# Nanobody replacements against a Reinekea c-type cytochrome

The target is a c-type cytochrome from Reinekea sp., possibly just one domain of it. The site consists mostly of loops, with a few helical residues.

Target sequence: MKFLKFCSVLLTLSWLSLANGAMADNNGEVLYNQYCSVCHGVIGQGDDRWPGLNDTGDMTAPPHNEKGHTWRHSSDDLVKMTLMGYRDPYNATEILTMPAYEGLLTEHQVLSIIEHIKSWWTPDQIENQRKLNQ

Starting nanobody: QVQLQESGGGLVQAGGSLRLSCAGSGRTFSGMVYAWFRQAPGKEREFVSSINHDDSETVYRDSVKGRFTIARDNAANAVYLQMNSLKPEDTAVYYCAALDFQPIIMYWGQGTQVTVSS

Backbone model:
């Protein structure tokens, strides 16, 4: 009677925690808007100055929609670029031009963001990226 | 494919002026962003100014605003940097750069020395 009730309460709490975490972690559109849209635009349009440089000489954030180049990279390369970030080679600061998201986003969350980004691509662009993933 | 050649560097007294030129040659001149960078001894290369492909936007680092002017002459395949009110802090090797966005490629010139004496 006493041990069975205690075990049932623990199992119930474990289930609730897992369900909440999984729902929050899987929405590519929400994650894109939280982490990506400030630089790349809510509809993936990129920086208004693209193609161009900002006043520190860094490349402005490119479009992720059909007007950009994102569909020319494999999903594995996009995951690496997102988790590791990068610094433009002529940037004199030690600050990354695109932030590193390792420790903030998992690979699965980045793949969910990529699925949201793909909703903006043409059928030919989707097919091109599908071939790169093979 | 694209070759860039700077000229116009030299020795000048503080408060003086120089005009740098960057001659482009090769397949494509239009459609690129042109920029000037500089590198002082013991420092990393730093951005100075840029001009977009259609001259609609120029960008300057804060320390040169009002003193330096970038200009582009598509008929001559050339980019210029007019440098006025020069300071000893402007002493550097100045590099012309061209940025293509399709594909993303950065082309560099060889550099021209600018020395500003007090």
């Amino acid at each position: 009677m006493k041990f069975l009730k205690f075990c049932s309460v623990l199992l119930t709490l474990s289930w609730l925690s897992l369900a909440n975490g999984a729902m929050a972690d899987n929405n590519g559109e929400v994650l894109y808007n939280q982490y990506c849209s400030v630089c790349h635009g809510v509809i993936g349009q990129g920086d208004d100055r693209w193609p161009g440089l900002n006043d520190t000489g860094d490349m402005t954030a490119p479009p992720h929609n059909e007007k950009g180049h994102t569909w020319r990279h494999s999903s594995d390369d996009l995951v690496k670029m997102t988790l590791m970030g990068y610094r433009d080679p002529y940037n004199a600061t030690e600050i990354l031009t695109m932030p590193a998201y390792e420790g903030l986003l998992t690979e699965h969350q980045v793949l969910s963001i990529i699925e949201h980004i793909k909703s903006w691509w043409t059928p030919d662009q989707i097919e091109n990226q599908r071939k790169l993933n093979q | 494919q694209v070759q860039l050649q700077e000229s116009g560097g030299g020795l000048v007294q503080a408060g003086g002026s120089l005009r740098l030129s960057c001659a482009g040659s090769g397949r494509t001149f239009s459609g690129m962003v042109y920029a000037w960078f500089r590198q002082a001894p013991g420092k990393e290369r730093e951005f100075v100014s840029s001009i977009n492909h259609d001259d609609s936007e120029t960008v300057y680092r804060d320390s040169v605003k009002g003193r330096f002017t970038i200009a582009r002459d598509n008929a001559a395949n050339a980019v210029y940097l007019q440098m006025n009110s020069l300071k000893p802090e402007d002493t550097a090797v100045y590099y012309c750069a061209a940025l293509d966005f399709q594909p993303i490629i950065m082309y560099w010139g060889q550099g021209t020395q600018v020395t500003v004496s007090s």

Every structure and binding effect here is computed, not measured. Numbering runs sequentially along each chain rather than following an antibody scheme. Each mutant is built on, and compared with, the best design so far, called the template. The first template is the starting nanobody, which the modelling cannot place on the target with confidence.

## S50V/F101Y

Applied to the template, S50V/F101Y is predicted to disfavor binding. It trades a hydroxyl for a branched hydrocarbon in CDR2 and adds a hydroxyl to a CDR3 ring. Neither design docks convincingly, so contacts cannot explain the difference.

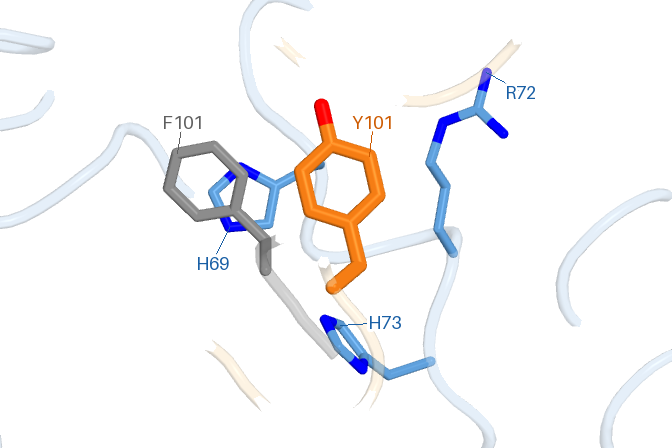
F101Y near target His69, Arg72 and His73, with the old binder laid onto the new pose, the old side chain gray, the new one orange and target residues blue. Each close-up shows one of several predicted models, with close polar atoms joined by dashes; only those that persist from model to model count as bonds in the text.

## F101L

What F101L does to predicted binding is reduce it. Leucine keeps this CDR3 position hydrophobic but gives up the flat aromatic face. That may matter, though there is still no dependable pose to check.

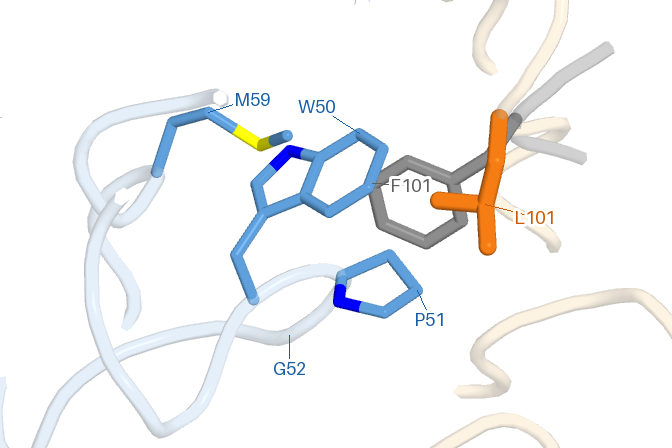
F101L with target Trp50, Pro51, Gly52 and Met59.

## S50V

The computed effect of S50V alone is a reduction in binding. The placement remains too uncertain to say why valine suits CDR2 less well than serine, and the starting nanobody stays the template.

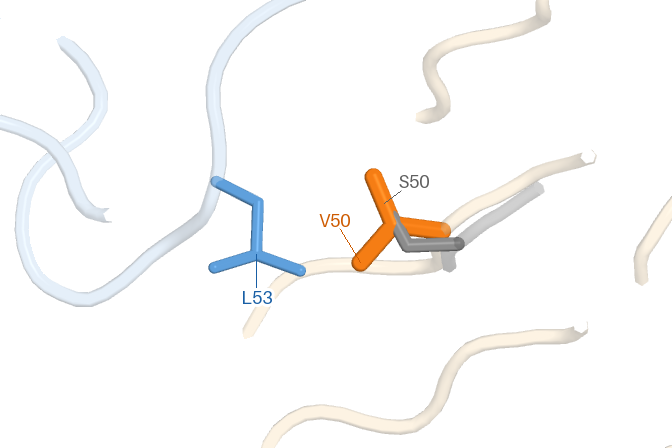
S50V beside target Leu53.

## Q102D/M106Y

Q102D/M106Y is predicted to favor binding, and it becomes the template. There is now a credible pose, with both CDR3 replacements at the interface. Binder Asp102 forms a salt bridge with target Arg72, while binder Tyr106 hydrogen-bonds to target Asp88 and rests against target Tyr90. The negative charge and the hydroxyl-bearing ring each find a suitable partner, but this mutant cannot separate their contributions.

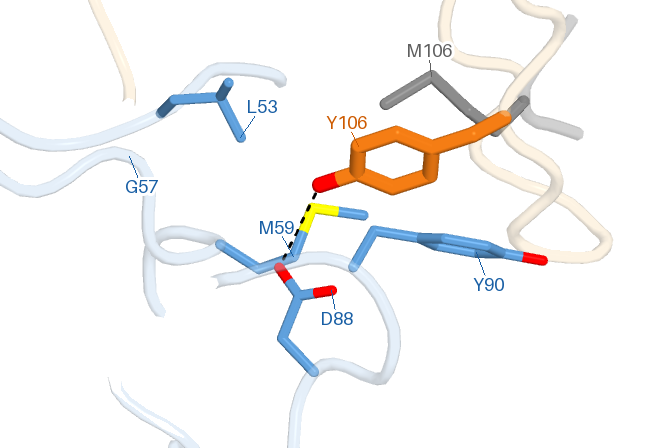
M106Y among target Leu53, Gly57, Met59, Asp88 and Tyr90.

## N52G/I105R

N52G/I105R does essentially nothing to modelled binding, so the template stands. Binder Asn52 in CDR2 only grazes target Pro51. Glycine loses that touch, and neighboring binder His53 also leaves the proline. In CDR3, neither Ile105 nor Arg105 holds a lasting target contact, so little seems to be at stake.

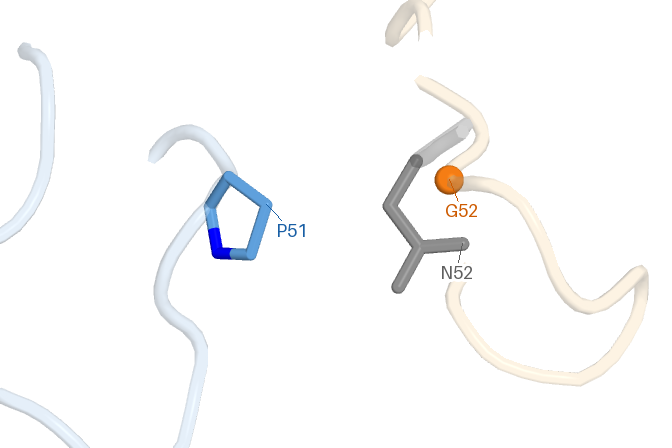
N52G beside target Pro51.

## L99V/I104P

The expected effect of L99V/I104P on binding is an improvement, making this the new template. Both CDR3 positions keep their hydrophobic partners, target Leu53 for position 99 and target Met59 for position 104.

Around them, binder Val33 picks up target Leu53 as binder Phe47 lets go, and binder Phe37 gains target Gly57 and Tyr90. A shorter side chain and a stiffer loop may let the nanobody seat better, though neither replacement is tested alone.

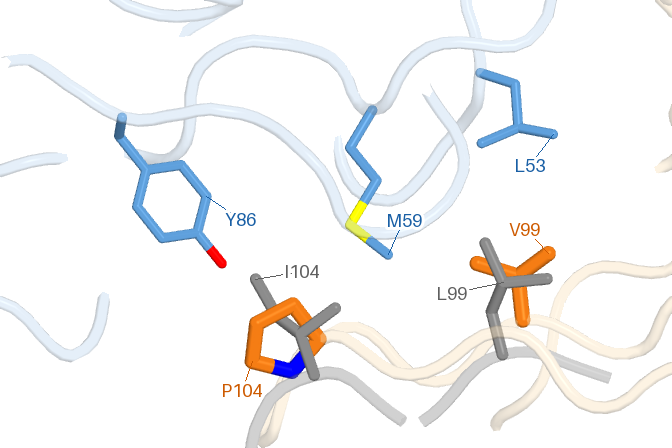
L99V and I104P with target Leu53, Met59 and Tyr86.

## V99T/I105V

V99T/I105V is predicted to disfavor binding and is dropped. Binder Thr99 lies against target Met59 rather than Leu53, while Val105, like the isoleucine before it, only skims the target.

The binder framework suffers too. Phe37 loses target Gly57 and Tyr90, Arg45 loses a backbone hydrogen bond with Tyr90, and Glu44 approaches the like-charged target Glu94. New contacts from binder Phe101 and Asp102 apparently do not compensate.

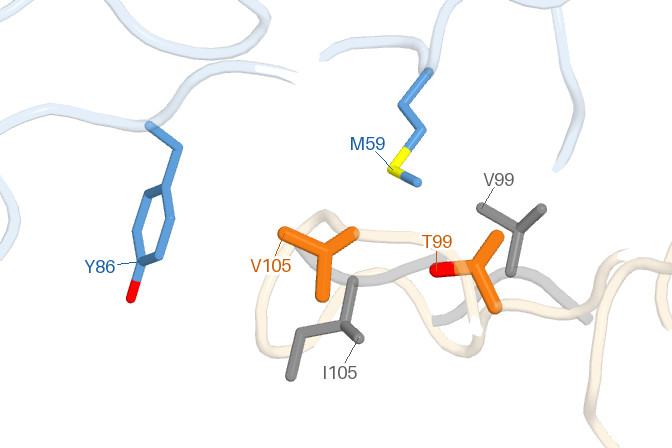
V99T and I105V near target Met59 and Tyr86, with the old binder laid onto the new pose.

## D102W

What D102W does to computed binding is essentially nothing, and aspartate stays. Binder Asp102 lies against target His69 and pairs with Arg72. Tryptophan gives up the salt bridge but spreads over target His69, Arg72 and His73, so broader packing plausibly offsets the lost charge pair.

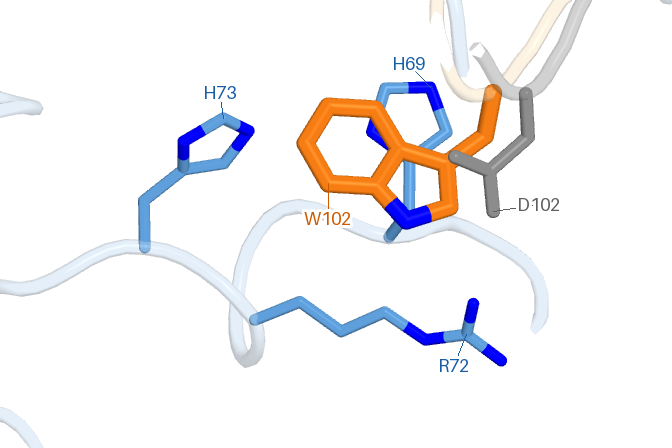
D102W with target His69, Arg72 and His73.

## I105R/Y106W

The predicted effect of I105R/Y106W is neutral, leaving the template unchanged. Binder Arg105 loses isoleucine's faint touch on target Met59. Binder Tyr106 hydrogen-bonds to the backbone of target Gly57 and sits against Met59 and Tyr90. Tryptophan keeps that packing, adds target Leu53 and hydrogen-bonds to Asp88 instead. Binder Val33 and Val99 lose Leu53, however, so gains and losses may cancel.

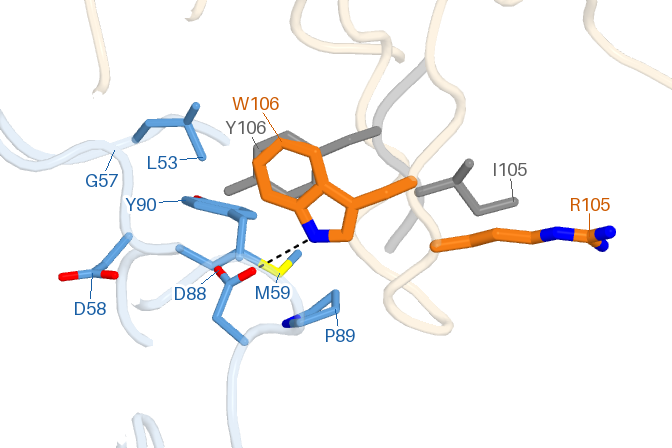
I105R and Y106W with target Leu53, Gly57, Met59, Asp88 and Tyr90.

## D102L

D102L is binding-neutral in the model and is not kept. The salt bridge to target Arg72 goes, while leucine settles against target Trp50, Gly68 and His69. Along with D102W, this suggests that position 102 can use either charge pairing or nonpolar contact.

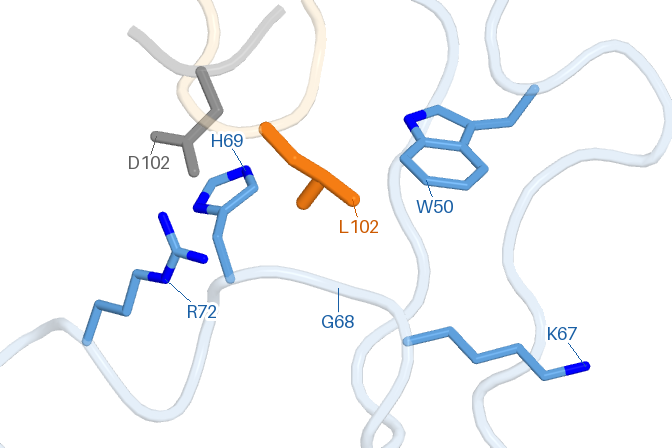
D102L with target Trp50, Gly68, His69 and Arg72.

## F101L/P104H

What F101L/P104H does to predicted binding is reduce it sharply. In the template, binder Phe101 covers target Trp50, Pro51, Gly52 and Met59, and binder Pro104 also leans on Met59. The mutant has no reliable pose. Losing the aromatic ring fits the earlier F101L result, but exchanging a rigid proline for a polar histidine could contribute as well.

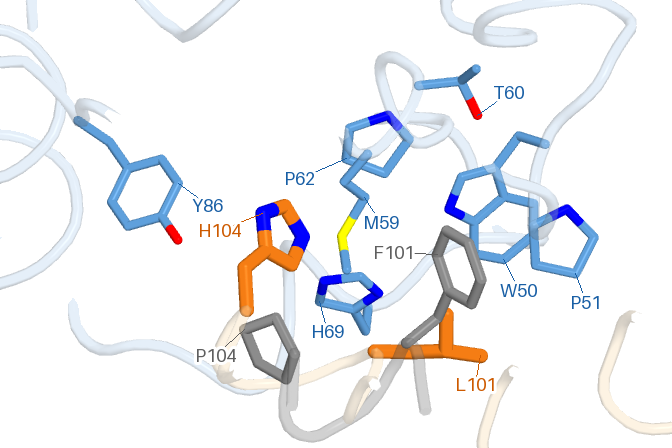
F101L and P104H with target Trp50, Pro51, Met59 and Tyr86.

## Y106W

The computed effect of Y106W alone is neutral, so tyrosine stays. Tryptophan keeps target Met59 and Tyr90 and reaches Leu53, but lacks the hydrogen bond to Gly57. Binder Phe101 also gains target Leu53 as binder Val99 loses it. Either large aromatic seems able to fill this spot.

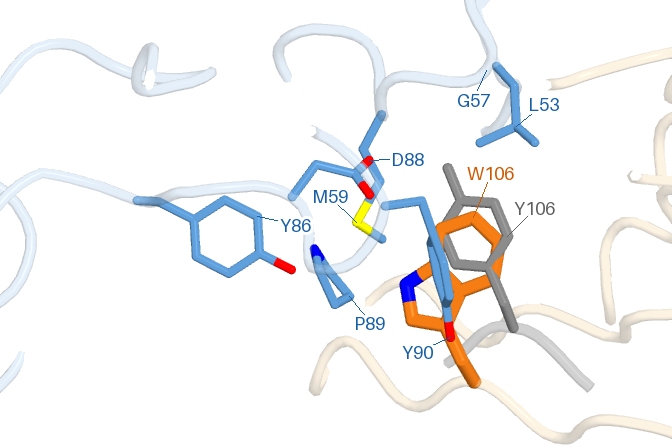
Y106W with target Leu53, Gly57, Met59 and Tyr90.

## V99M/F101K

V99M/F101K is predicted to disfavor binding strongly, and no trustworthy pose remains. Binder Val99 and Phe101 normally cover a largely nonpolar patch spanning target Trp50 to Leu53, plus Met59. Lysine would bring a charge onto that patch and the longer methionine might crowd it, but the blame cannot be divided.

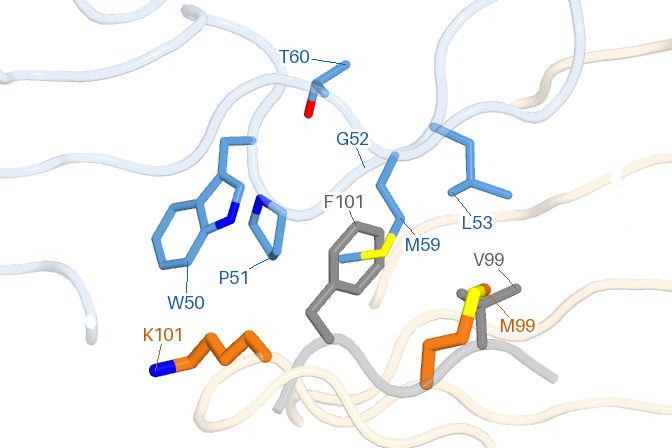
V99M and F101K with target Trp50, Pro51, Gly52, Leu53 and Met59.

## H53P

What H53P does to modelled binding is improve it, and the template now carries it. Binder His53 in CDR2 has no stable target contact, whereas proline nestles against target Pro51. Its compact, nonpolar ring suits that partner and may also steady the loop. In CDR3, Asp102 gains a hydrogen bond to target His73 and Pro104 reaches target Tyr86, although Phe101 slips off target Gly52.

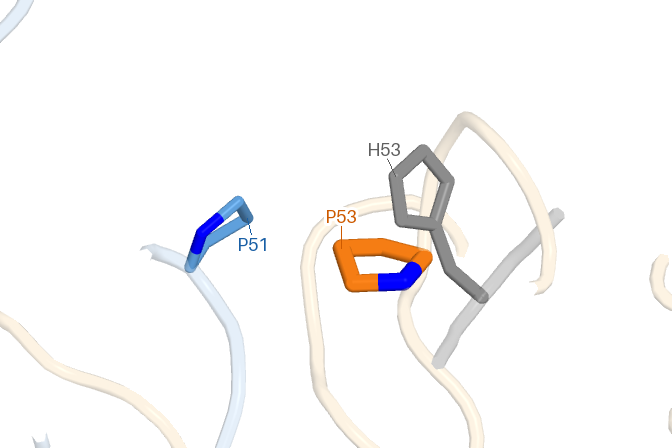
H53P beside target Pro51.

## G31E/Y34L/P103I/I105R

The predicted effect of G31E/Y34L/P103I/I105R is an improvement, and all four replacements enter the template. Their own contacts explain little. The two CDR1 positions make no consistent target contact before or after, binder Ile103 newly brushes target Met81, and binder Arg105 only skims target Met59 and Tyr86.

The benefit may be indirect. Binder Phe101 adds target Gly52 and Leu53, and binder Arg45 lies against target Tyr90, though binder Asp102 loses its hydrogen bond to His73. No single replacement can take the credit.

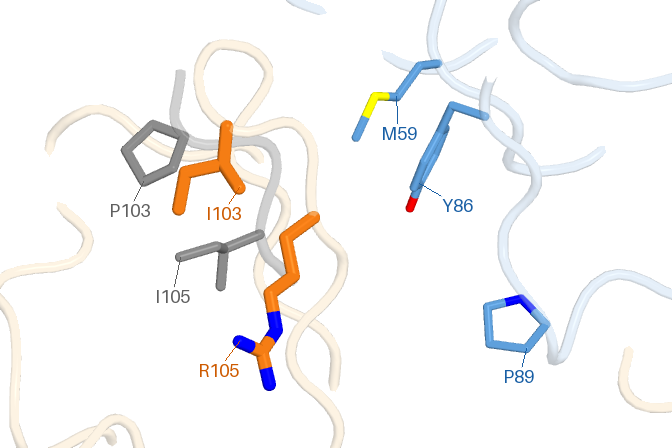
P103I and I105R with target Met59, Tyr86 and Pro89.

## N52S/F101P

N52S/F101P is predicted to disfavor binding heavily and is discarded. Binder Ser52 loses asparagine's light touches along the target loop from Arg49 to Leu53. Binder Pro101 keeps target Trp50 and Pro51 but gives up phenylalanine's reach to Gly52, Leu53, Met59 and Thr60. That lost coverage is the likelier cause, although the pair is not separated.

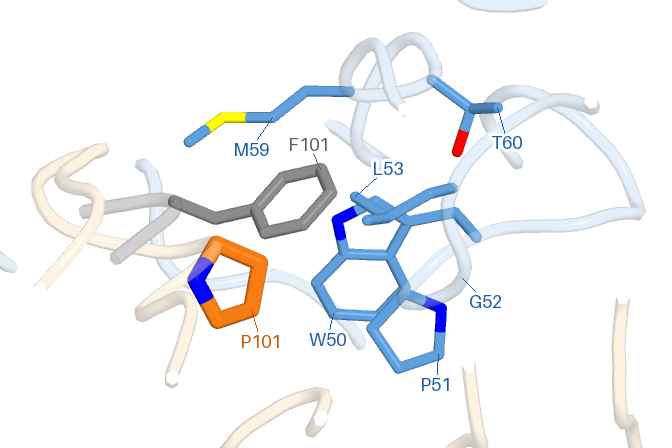
F101P with target Trp50, Pro51, Gly52, Leu53, Met59 and Thr60.

## V99T

What V99T alone does to computed binding is reduce it greatly, so valine stays. Binder Val99 contacts target Leu53 and Met59, while threonine keeps only Met59. Nearby, binder Pro104 leaves Met59, and binder Tyr106 loses its hydrogen bond to that residue's backbone.

Valine and threonine are almost the same shape, so the likely problem is a hydroxyl where the target offers hydrophobic side chains. That also fits V99T/I105V.

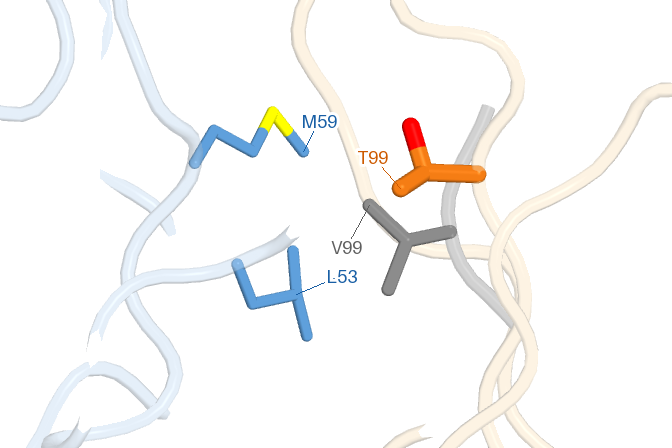
V99T with target Leu53 and Met59.

## What the target wants from a binder

The best design carries G31E/Y34L/H53P/L99V/Q102D/P103I/I104P/I105R/M106Y. It is predicted to bind far better than the starting nanobody, with moderate confidence in the interface.

Its sequence: QVQLQESGGGLVQAGGSLRLSCAGSGRTFSEMVLAWFRQAPGKEREFVSSINPDDSETVYRDSVKGRFTIARDNAANAVYLQMNSLKPEDTAVYYCAAVDFDIPRYYWGQGTQVTVSS

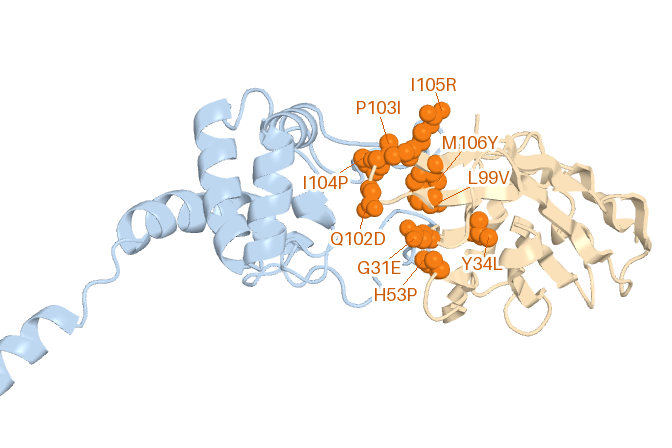
The whole final complex, with the target pale blue, the binder pale orange and side chains that differ from the start as orange spheres.

The predictions favor nonpolar coverage of the target loop from Trp50 to Thr60, especially Pro51, Leu53 and Met59. Binder CDR3 supplies most of it, with a small hydrophobic valine at 99, phenylalanine at 101 and proline at 104, which also meets target Tyr86. In CDR2, proline at 53 is favored against target Pro51.

Binder position 106 suits a large aromatic, either tyrosine or tryptophan, near target Met59 and Tyr90. Position 102 is more permissive: aspartate pairs with target Arg72, but leucine and tryptophan do about as well in the models. The binder framework extends the interface, with Phe37 and Phe47 on target Gly57, and Arg45 and Trp108 on target Tyr90.

The predictions argue against threonine at binder position 99, valine at 50 and replacing Phe101. Every mutant lacking that phenylalanine fares worse, although only leucine is tested there on its own.